A binder for this site-specific DNA-methyltransferase (adenine-specific) had to fit a surface made mostly of loops, where arginines and lysines lay among glycines, exposed backbone and scattered hydrophobic side chains. The starting point was a 93-residue minibinder. All structures and binding outcomes here came from computational prediction, and none was measured.

Target: MRYCSPLRYPGGKGCIFPFITSIFNENDLIGGAYAEPYAGGGGLALRLLYEEYISYAYINDLDPCIYAFWNSAVNMSVEFCEWIESIPVTVETWHHCKEILQNKDRATEFELGTATFFLNRTNVSGVIKGGIIGGLSQKGKYKLDARFNKEELIKRFKKIGIFRNRIIVSNKDGILFVKDLNELKENILIYLDPPYYEKGQGLYMNAYADEDHKQLSAYVTNMNTPWIISYDNHDFIKKLYSQNRKISHQLSQSTSNRTGREIFIFDNSLKYTSSIKSLKKVELITS

Starting binder: MTKEEFKALLKKENLTKEENMLLNFAKDAMMTDADVAAAAEKKGMTEEEFEDPFFSDQPISEEGRAFLMEKAEELSDEVFDSLIEDVEIAVNA

Structure prediction before any mutation:
Amino acid sequence: MRYCSPLRYPGGKGCIFPFITSIFNENDLIGGAYAEPYAGGGGLALRLLYEEYISYAYINDLDPCIYAFWNSAVNMSVEFCEWIESIPVTVETWHHCKEILQNKDRATEFELGTATFFLNRTNVSGVIKGGIIGGLSQKGKYKLDARFNKEELIKRFKKIGIFRNRIIVSNKDGILFVKDLNELKENILIYLDPPYYEKGQGLYMNAYADEDHKQLSAYVTNMNTPWIISYDNHDFIKKLYSQNRKISHQLSQSTSNRTGREIFIFDNSLKYTSSIKSLKKVELITS
Amino acid sequence: MTKEEFKALLKKENLTKEENMLLNFAKDAMMTDADVAAAAEKKGMTEEEFEDPFFSDQPISEEGRAFLMEKAEELSDEVFDSLIEDVEIAVNA
Repeated sequence: MRYCSPLRYPGGKGCIFPFITSIFNENDLIGGAYAEPYAGGGGLALRLLYEEYISYAYINDLDPCIYAFWNSAVNMSVEFCEWIESIPVTVETWHHCKEILQNKDRATEFELGTATFFLNRTNVSGVIKGGIIGGLSQKGKYKLDARFNKEELIKRFKKIGIFRNRIIVSNKDGILFVKDLNELKENILIYLDPPYYEKGQGLYMNAYADEDHKQLSAYVTNMNTPWIISYDNHDFIKKLYSQNRKISHQLSQSTSNRTGREIFIFDNSLKYTSSIKSLKKVELITS
Repeated sequence: MTKEEFKALLKKENLTKEENMLLNFAKDAMMTDADVAAAAEKKGMTEEEFEDPFFSDQPISEEGRAFLMEKAEELSDEVFDSLIEDVEIAVNA
């Protein structure tokens, strides 16, 4: 399968799919639910659902544009497909979508969701605040539609629509979302990819203050629902989770001799020793 | 950044995180969906796996450097300058 998600989202975690599925297997979680409080592009959640590792996917994002996209994609997939079929992929449409995002209070949720999607597919690297692919002149070979294959995208939206009753979308604060999930007392694995402590990617819309990271750790370390968190390798974060097992690992590589390293932090209830064999250059963190 | 500065960056041995991010965004800006599909197939990986580093500060591969050098030499100065300006906006957004 090429891509599950219609979004081109920075910091995607497609490369850790084998690791996440192994966690489900190692912990007897297959057939339960999977939740992302900071979902963004949602690719892992959709893939787990489509490959039947989970019965339900919970997709949450505080960003109102990302929420509007997901809610529209899930609950209005037919209308979304019709919109894609009909819209001209032009500079005029691009300007219109920019205006919608600049005037969110005047837009319906569907208008905000479709405008977010359009800019994601027509901007450089999917960056909503970025420039249009090919520049406003459109004089080069690579035009704004270079990443806008309507037929392929429609297939992705149709599949989302088929699974709509097994996808739950919300626009909550990440900590509140986690609290609400924990109160369900259901078989759910929560994967948290919160804003990284240092702005290594520069693409996140909502940075956390130190207090937000502290509040997240205080709740998550004391709840009964199993969880995994990914973060950048920073001493402040490691101290917040001092009682949890942590590893560093190498993200997917494109043949570089040097790779970025991130950490995974595990809920103490999770078995992970078989699963980390699927990750590259794993090192245990002892503090 | 000028085309000449960009080519010099592609030859640099030790890139900063910021330089790697710019080059990874430039790679994305200069590939189509068809280019991604073909490159992923050649490397024996999924397209999702191939694109994972594109929007990151991960070290760019030697193949990525070669692709960007080829594109910098192929593109007119006008087209190149427009693309790299958009890349710089996206990286700093």

Each step mutated the best binder so far, called the template.

## Step 1: position 54

Phenylalanine 54 to glutamate replaced a helix 4 ring that only grazed the target's Arg147. Against the template, predicted binding was judged worse. The variant could not be placed reliably, and so faint an original contact did not explain why.

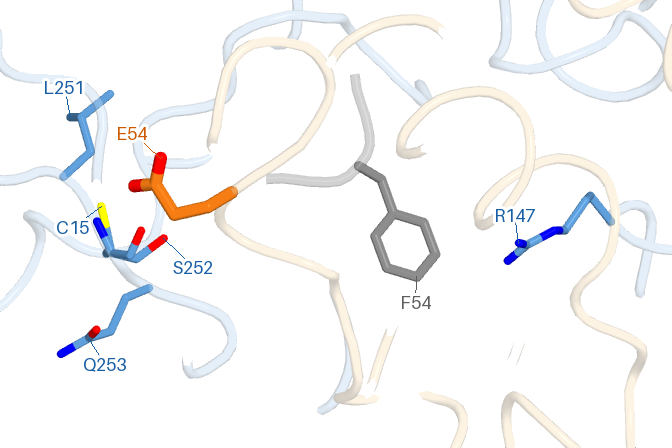
Phenylalanine 54 to glutamate, overlaid on the template pose near the target's Arg147, with the old side chain gray, the new one orange and target residues blue. Here and below, any dashes link polar atoms that lie close in one sampled model; a bond that most other predictions lack is treated as absent in the text.

## Step 2: positions 28 and 78

Aspartate 28 to leucine came with glutamate 78 to glutamine. Asp28, in helix 2, had salt-bridged the target's Arg8 and Arg147 and hydrogen-bonded to Ser125, while Glu78, in helix 6, had paired with the target's Lys139. With both in place, predicted binding fell, and no dependable pose emerged. Removing acids that faced basic residues was the likely cost, though their shares could not be separated.

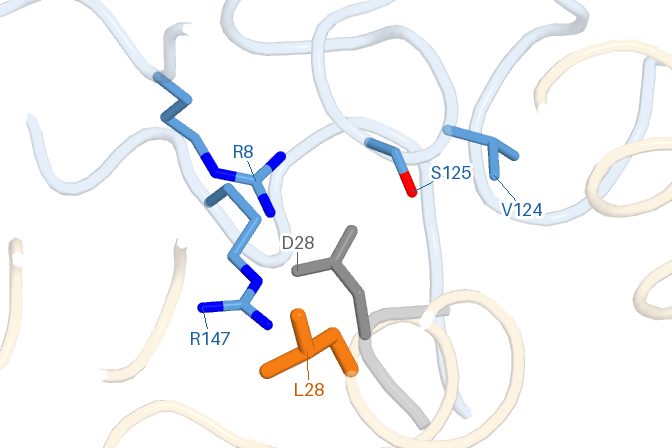
Aspartate 28 to leucine, overlaid on the template pose beside the target's Arg8, Ser125 and Arg147.

## Step 3: positions 32 and 56

Threonine 32 to serine and serine 56 to glycine trimmed two loop residues. Thr32 had rested on the target's Tyr142, and Ser56 had no lasting partner. In short, the prediction was much better, and this variant became the template. Ser32 touched both Tyr142 and Ala146 of the target, while Gly56 brushed its Gly11. Smaller residues may have let the loops settle closer, but neither mutation could be credited alone.

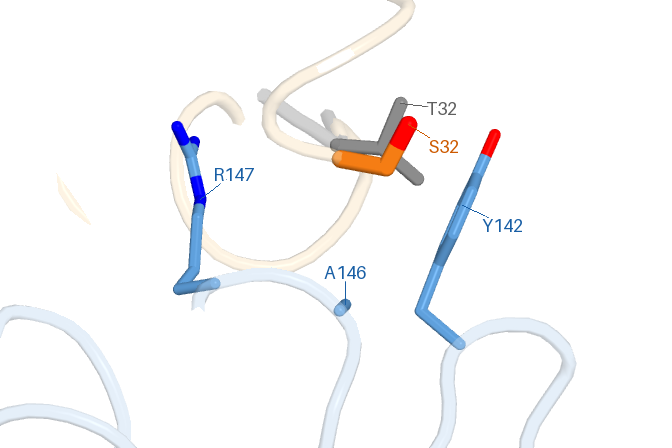
Threonine 32 to serine beside the target's Tyr142, Ala146 and Arg147.

## Step 4: position 47

Glutamate 47 to valine altered a helix 4 residue that lay against the target's Tyr3 and hydrogen-bonded to it through the backbone. The variant's modelled binding was judged worse than the template's. Val47 kept the packing but lost the bond, and the binder's Glu48 and Glu51 also let go of Tyr3. A beta-branched residue may have unsettled this end of the helix.

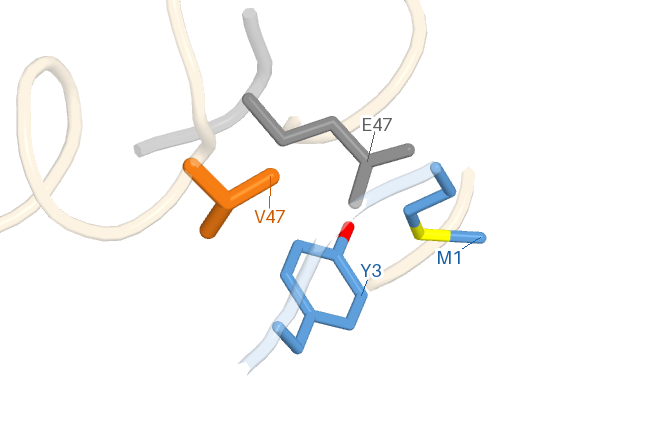
Glutamate 47 to valine beside the target's Met1 and Tyr3.

## Step 5: position 59

Proline 59 to leucine changed a loop residue resting on the target's Thr259. With leucine there, predicted binding fell sharply, and the pose was uncertain. Proline's rigid ring may have been holding the loop in shape.

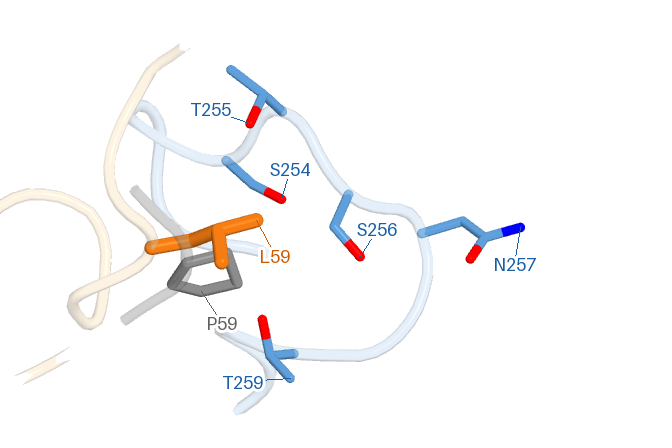
Proline 59 to leucine near the target's Asn257 and Thr259.

## Step 6: positions 48 and 74

Glutamate 48 to valine accompanied glutamate 74 to arginine. Glu48 had leaned on the target's Tyr3, and Glu74, in helix 5, had salt-bridged its Lys141. Summed up, the prediction was much worse. Val48 still touched Tyr3, but Arg74 found no stable partner, and the binder's Asp33 lost its bridge to the target's Arg121. Reversing a charge opposite lysine plausibly hurt, although valine could have contributed.

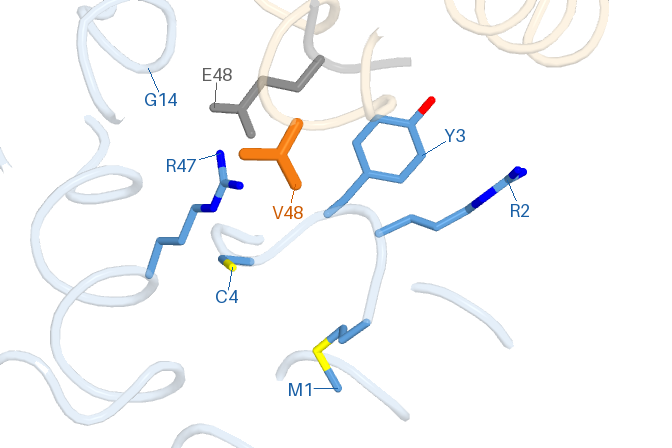
Glutamate 48 to valine near the target's Tyr3 and Gly14.

## Step 7: position 53

Proline 53 to lysine replaced a helix 4 residue that sat against the target's Ser252. Compared with the template, computed binding was judged far worse. Lys53 made no lasting contact, the binder shifted, and its Glu51 lost bonds to the target's Tyr3 and Arg8. Either proline's shape mattered or positive charge suited this basic site poorly.

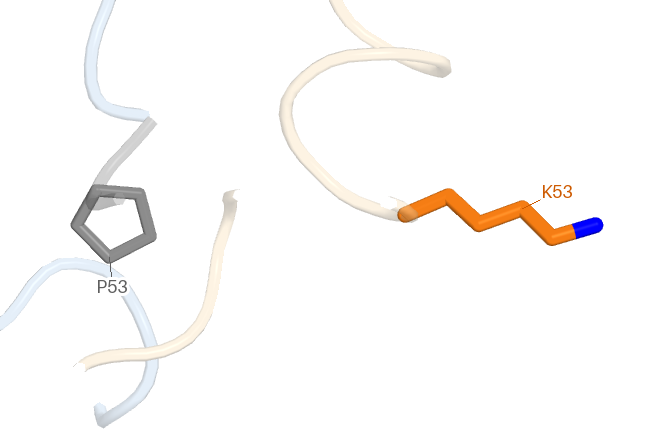
Proline 53 to lysine, with the old binder overlaid on the new pose and no target residue near enough to draw.

## Step 8: positions 48 and 53

Glutamate 48 to lysine and proline 53 to tyrosine changed residues touching the target's Tyr3 and Ser252, respectively. With the pair in place, predicted binding dropped steeply, and the model gave no trustworthy pose. Losing Pro53 was common to this step and the previous one, but the charge reversal at 48 could also have been responsible.

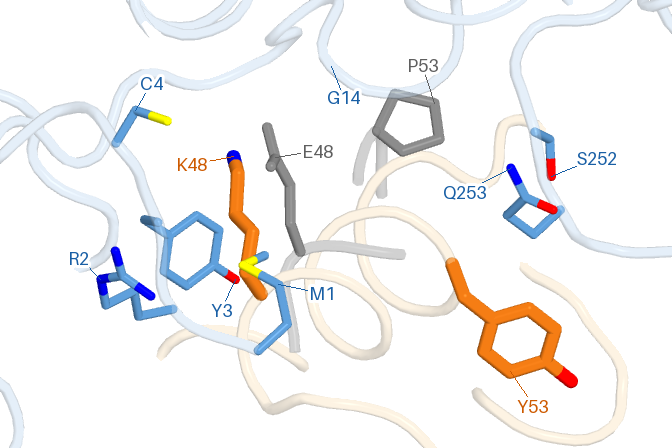
Glutamate 48 to lysine and proline 53 to tyrosine, overlaid on the template pose near the target's Tyr3, Gly14 and Ser252.

## Step 9: position 86

Aspartate 86 to serine altered a helix 6 residue hydrogen-bonded to the backbone of the target's Gly135. In brief, the prediction was much better, and the mutation joined the template. Ser86 nestled against the target's Gly131 and bonded to the Ile132 backbone. Elsewhere, the binder's Phe25 gained contact with the target's Val124. A smaller, uncharged side chain probably let the helix sit closer to this glycine-rich loop.

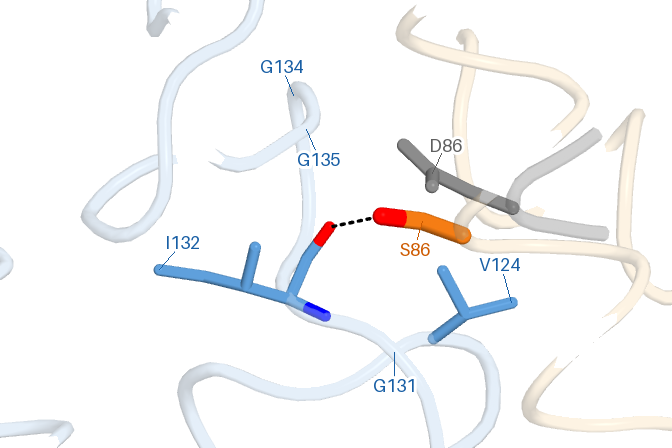
Aspartate 86 to serine beside the target's Gly131, Ile132 and Gly135.

## Step 10: positions 47 and 48

Glutamate 47 to isoleucine came with glutamate 48 to isoleucine. Both glutamates had touched the target's Tyr3, and Glu48 also bonded to its Gly14 backbone. The variant's predicted binding was judged far worse than the template's. The binder moved, leaving Ile47 without a steady partner and Ile48 against the target's Glu152 and Arg156. Two branched hydrophobic residues apparently could not replace this polar anchor.

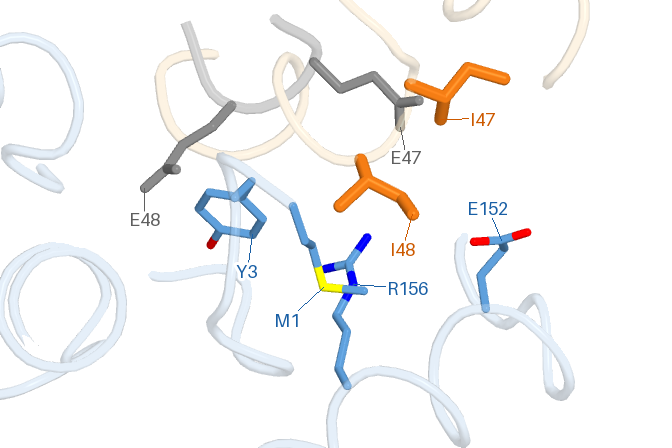
Glutamates 47 and 48 to isoleucine, with the old binder overlaid on the new pose, showing the target's Tyr3, Glu152 and Arg156.

## Step 11: position 57

Aspartate 57 to serine changed a loop residue salt-bridged to the target's Lys199. With serine in place, modelled binding fell. Ser57 held no stable contact, suggesting that a neutral hydroxyl could not stand in for the charge pair.

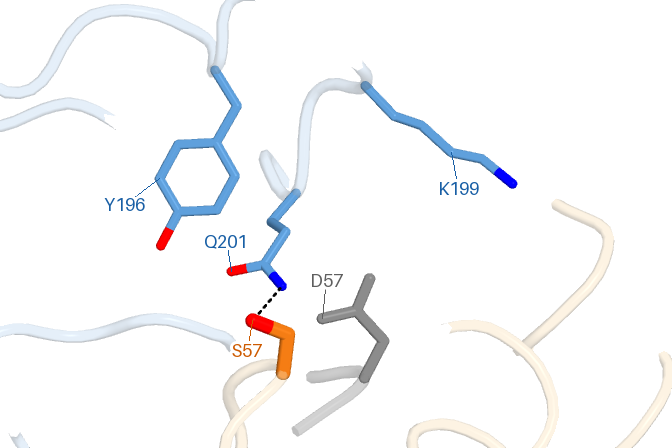
Aspartate 57 to serine near the target's Lys199.

## Step 12: positions 86 and 93

Serine 86 to glycine was combined with alanine 93 to glutamate. Ser86 had engaged the target's Gly131 and Ile132, and the terminal Ala93 had touched its Lys129. Put simply, the prediction was much worse. Gly86 only skimmed the loop, Glu93 touched Lys129 without forming a salt bridge, and the binder's Asp57 lost the target's Lys199. This step alone could not show which mutation was responsible.

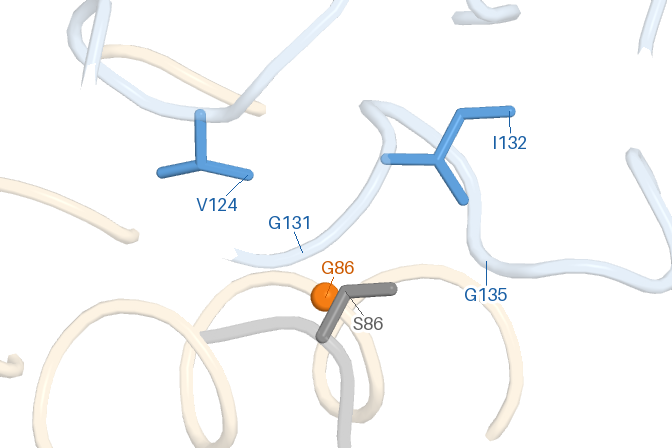
Serine 86 to glycine near the target's Val124, Gly131, Ile132 and Gly135.

## Step 13: position 82

Serine 82 to tyrosine enlarged a helix 6 residue hydrogen-bonded to the target's Ser137. Against the template, predicted binding was judged far worse. Tyr82 leaned on Ser137 without the bond, and the binder's Asp57 again lost its salt bridge. The ring was probably too bulky for the gap between helix and loop.

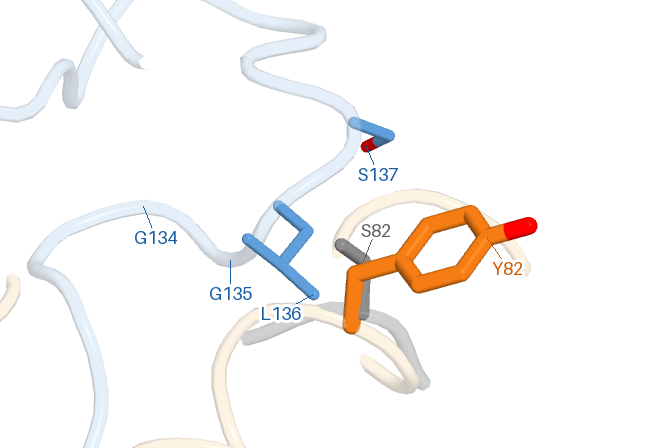
Serine 82 to tyrosine beside the target's Gly134 to Ser137.

## Step 14: position 86

Serine 86 to asparagine lengthened the side chain touching the target's Gly131 and Ile132. With asparagine there, computed binding declined. Asn86 kept the bond to the Ile132 backbone, but the binder's Ser82 and Asp57 lost their bonds to the target. Asparagine is neutral but about as large as aspartate, which suggested that size mattered here.

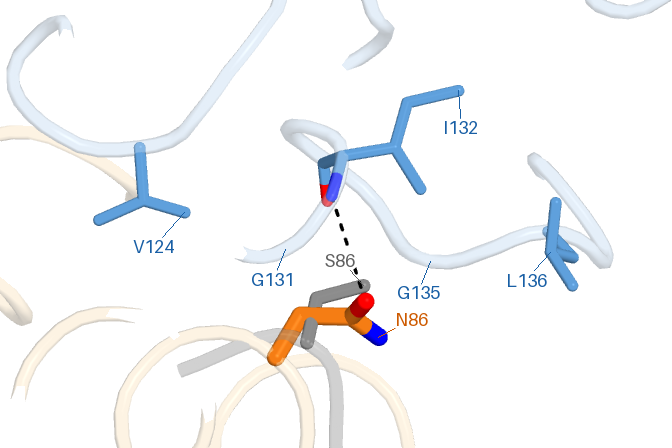
Serine 86 to asparagine beside the target's Gly131, Ile132 and Gly135.

## Step 15: position 33

Aspartate 33 to serine changed a helix 3 residue that salt-bridged the target's Arg121 and Arg147 and shared a backbone hydrogen bond with Ala146. In a word, the prediction was worse. Ser33 merely brushed Ala146, and the binder shifted. The carboxylate had probably helped fix its position against the two arginines.

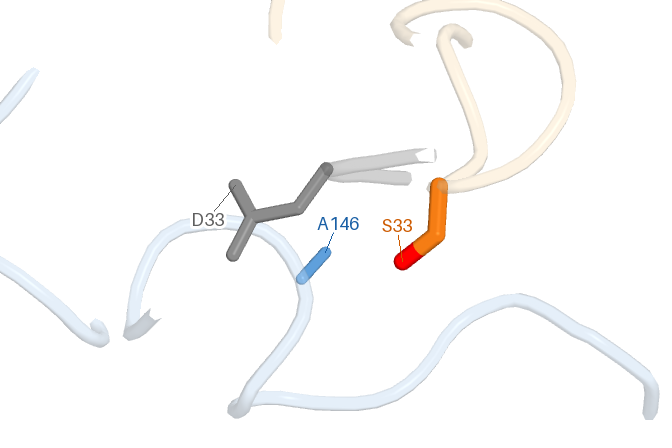
Aspartate 33 to serine near the target's Ala146, with the old binder overlaid on the new pose.

## Step 16: position 86

Serine 86 to glycine, this time alone, removed the hydroxyl bonded to the target's Ile132 backbone. Predicted binding was judged about equivalent, and the template stayed. Gly86 made only faint contacts, while the binder's Ser82 traded the target's Ser137 for the Gly134 backbone. Smallness therefore seemed to matter more than serine's hydrogen bond, and the loss in step 12 pointed to Glu93, at least alongside Gly86.

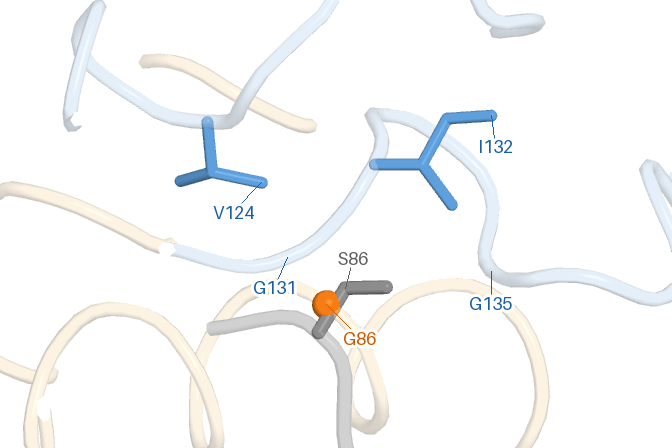
Serine 86 to glycine near the target's Val124, Gly131 and Ile132.

## The final design and what the target wanted

The best design came from step 9 and carried threonine 32 to serine, serine 56 to glycine and aspartate 86 to serine. It was predicted to bind far better than the start, with a confidently modelled interface.

Final binder: MTKEEFKALLKKENLTKEENMLLNFAKDAMMSDADVAAAAEKKGMTEEEFEDPFFGDQPISEEGRAFLMEKAEELSDEVFDSLIESVEIAVNA

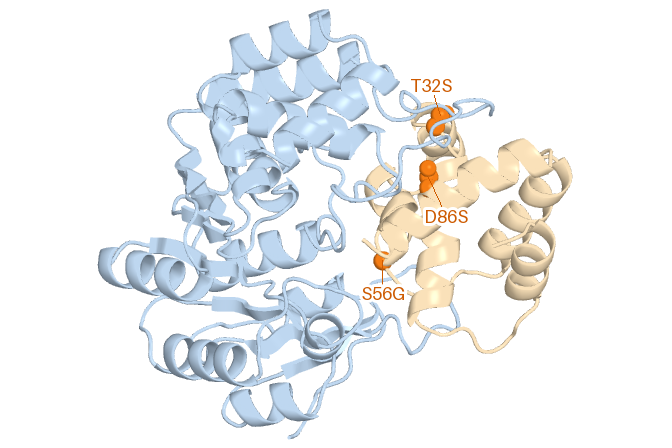
The final complex, with the target pale blue, the binder pale orange and side chains differing from the start as orange spheres.

The predictions favored acidic binder residues opposite the target's basic ones: Asp28 and Glu51 at Arg8 and Arg147, Asp33 at Arg121 and Arg147, Asp57 at Lys199, and Glu78 at Lys139. Of these, only Asp33 and Asp57 were tested singly. The binder's Phe25, Phe55 and Ala90 supplied hydrophobic packing around the target's Pro10 and Val124 to Val127, though they were never varied.

Along the target's glycine-rich loop, the models preferred small residues, with serine at binder position 82 and serine or glycine at 86. Ser32 and Gly56 were favored as a pair. The predictions also favored keeping the binder's Glu47, Glu48, Pro53, Phe54 and Pro59. They argued against removing or reversing interface acids, putting branched hydrophobic residues at the start of helix 4, adding bulk at 82 or 86, and probably placing glutamate at 93.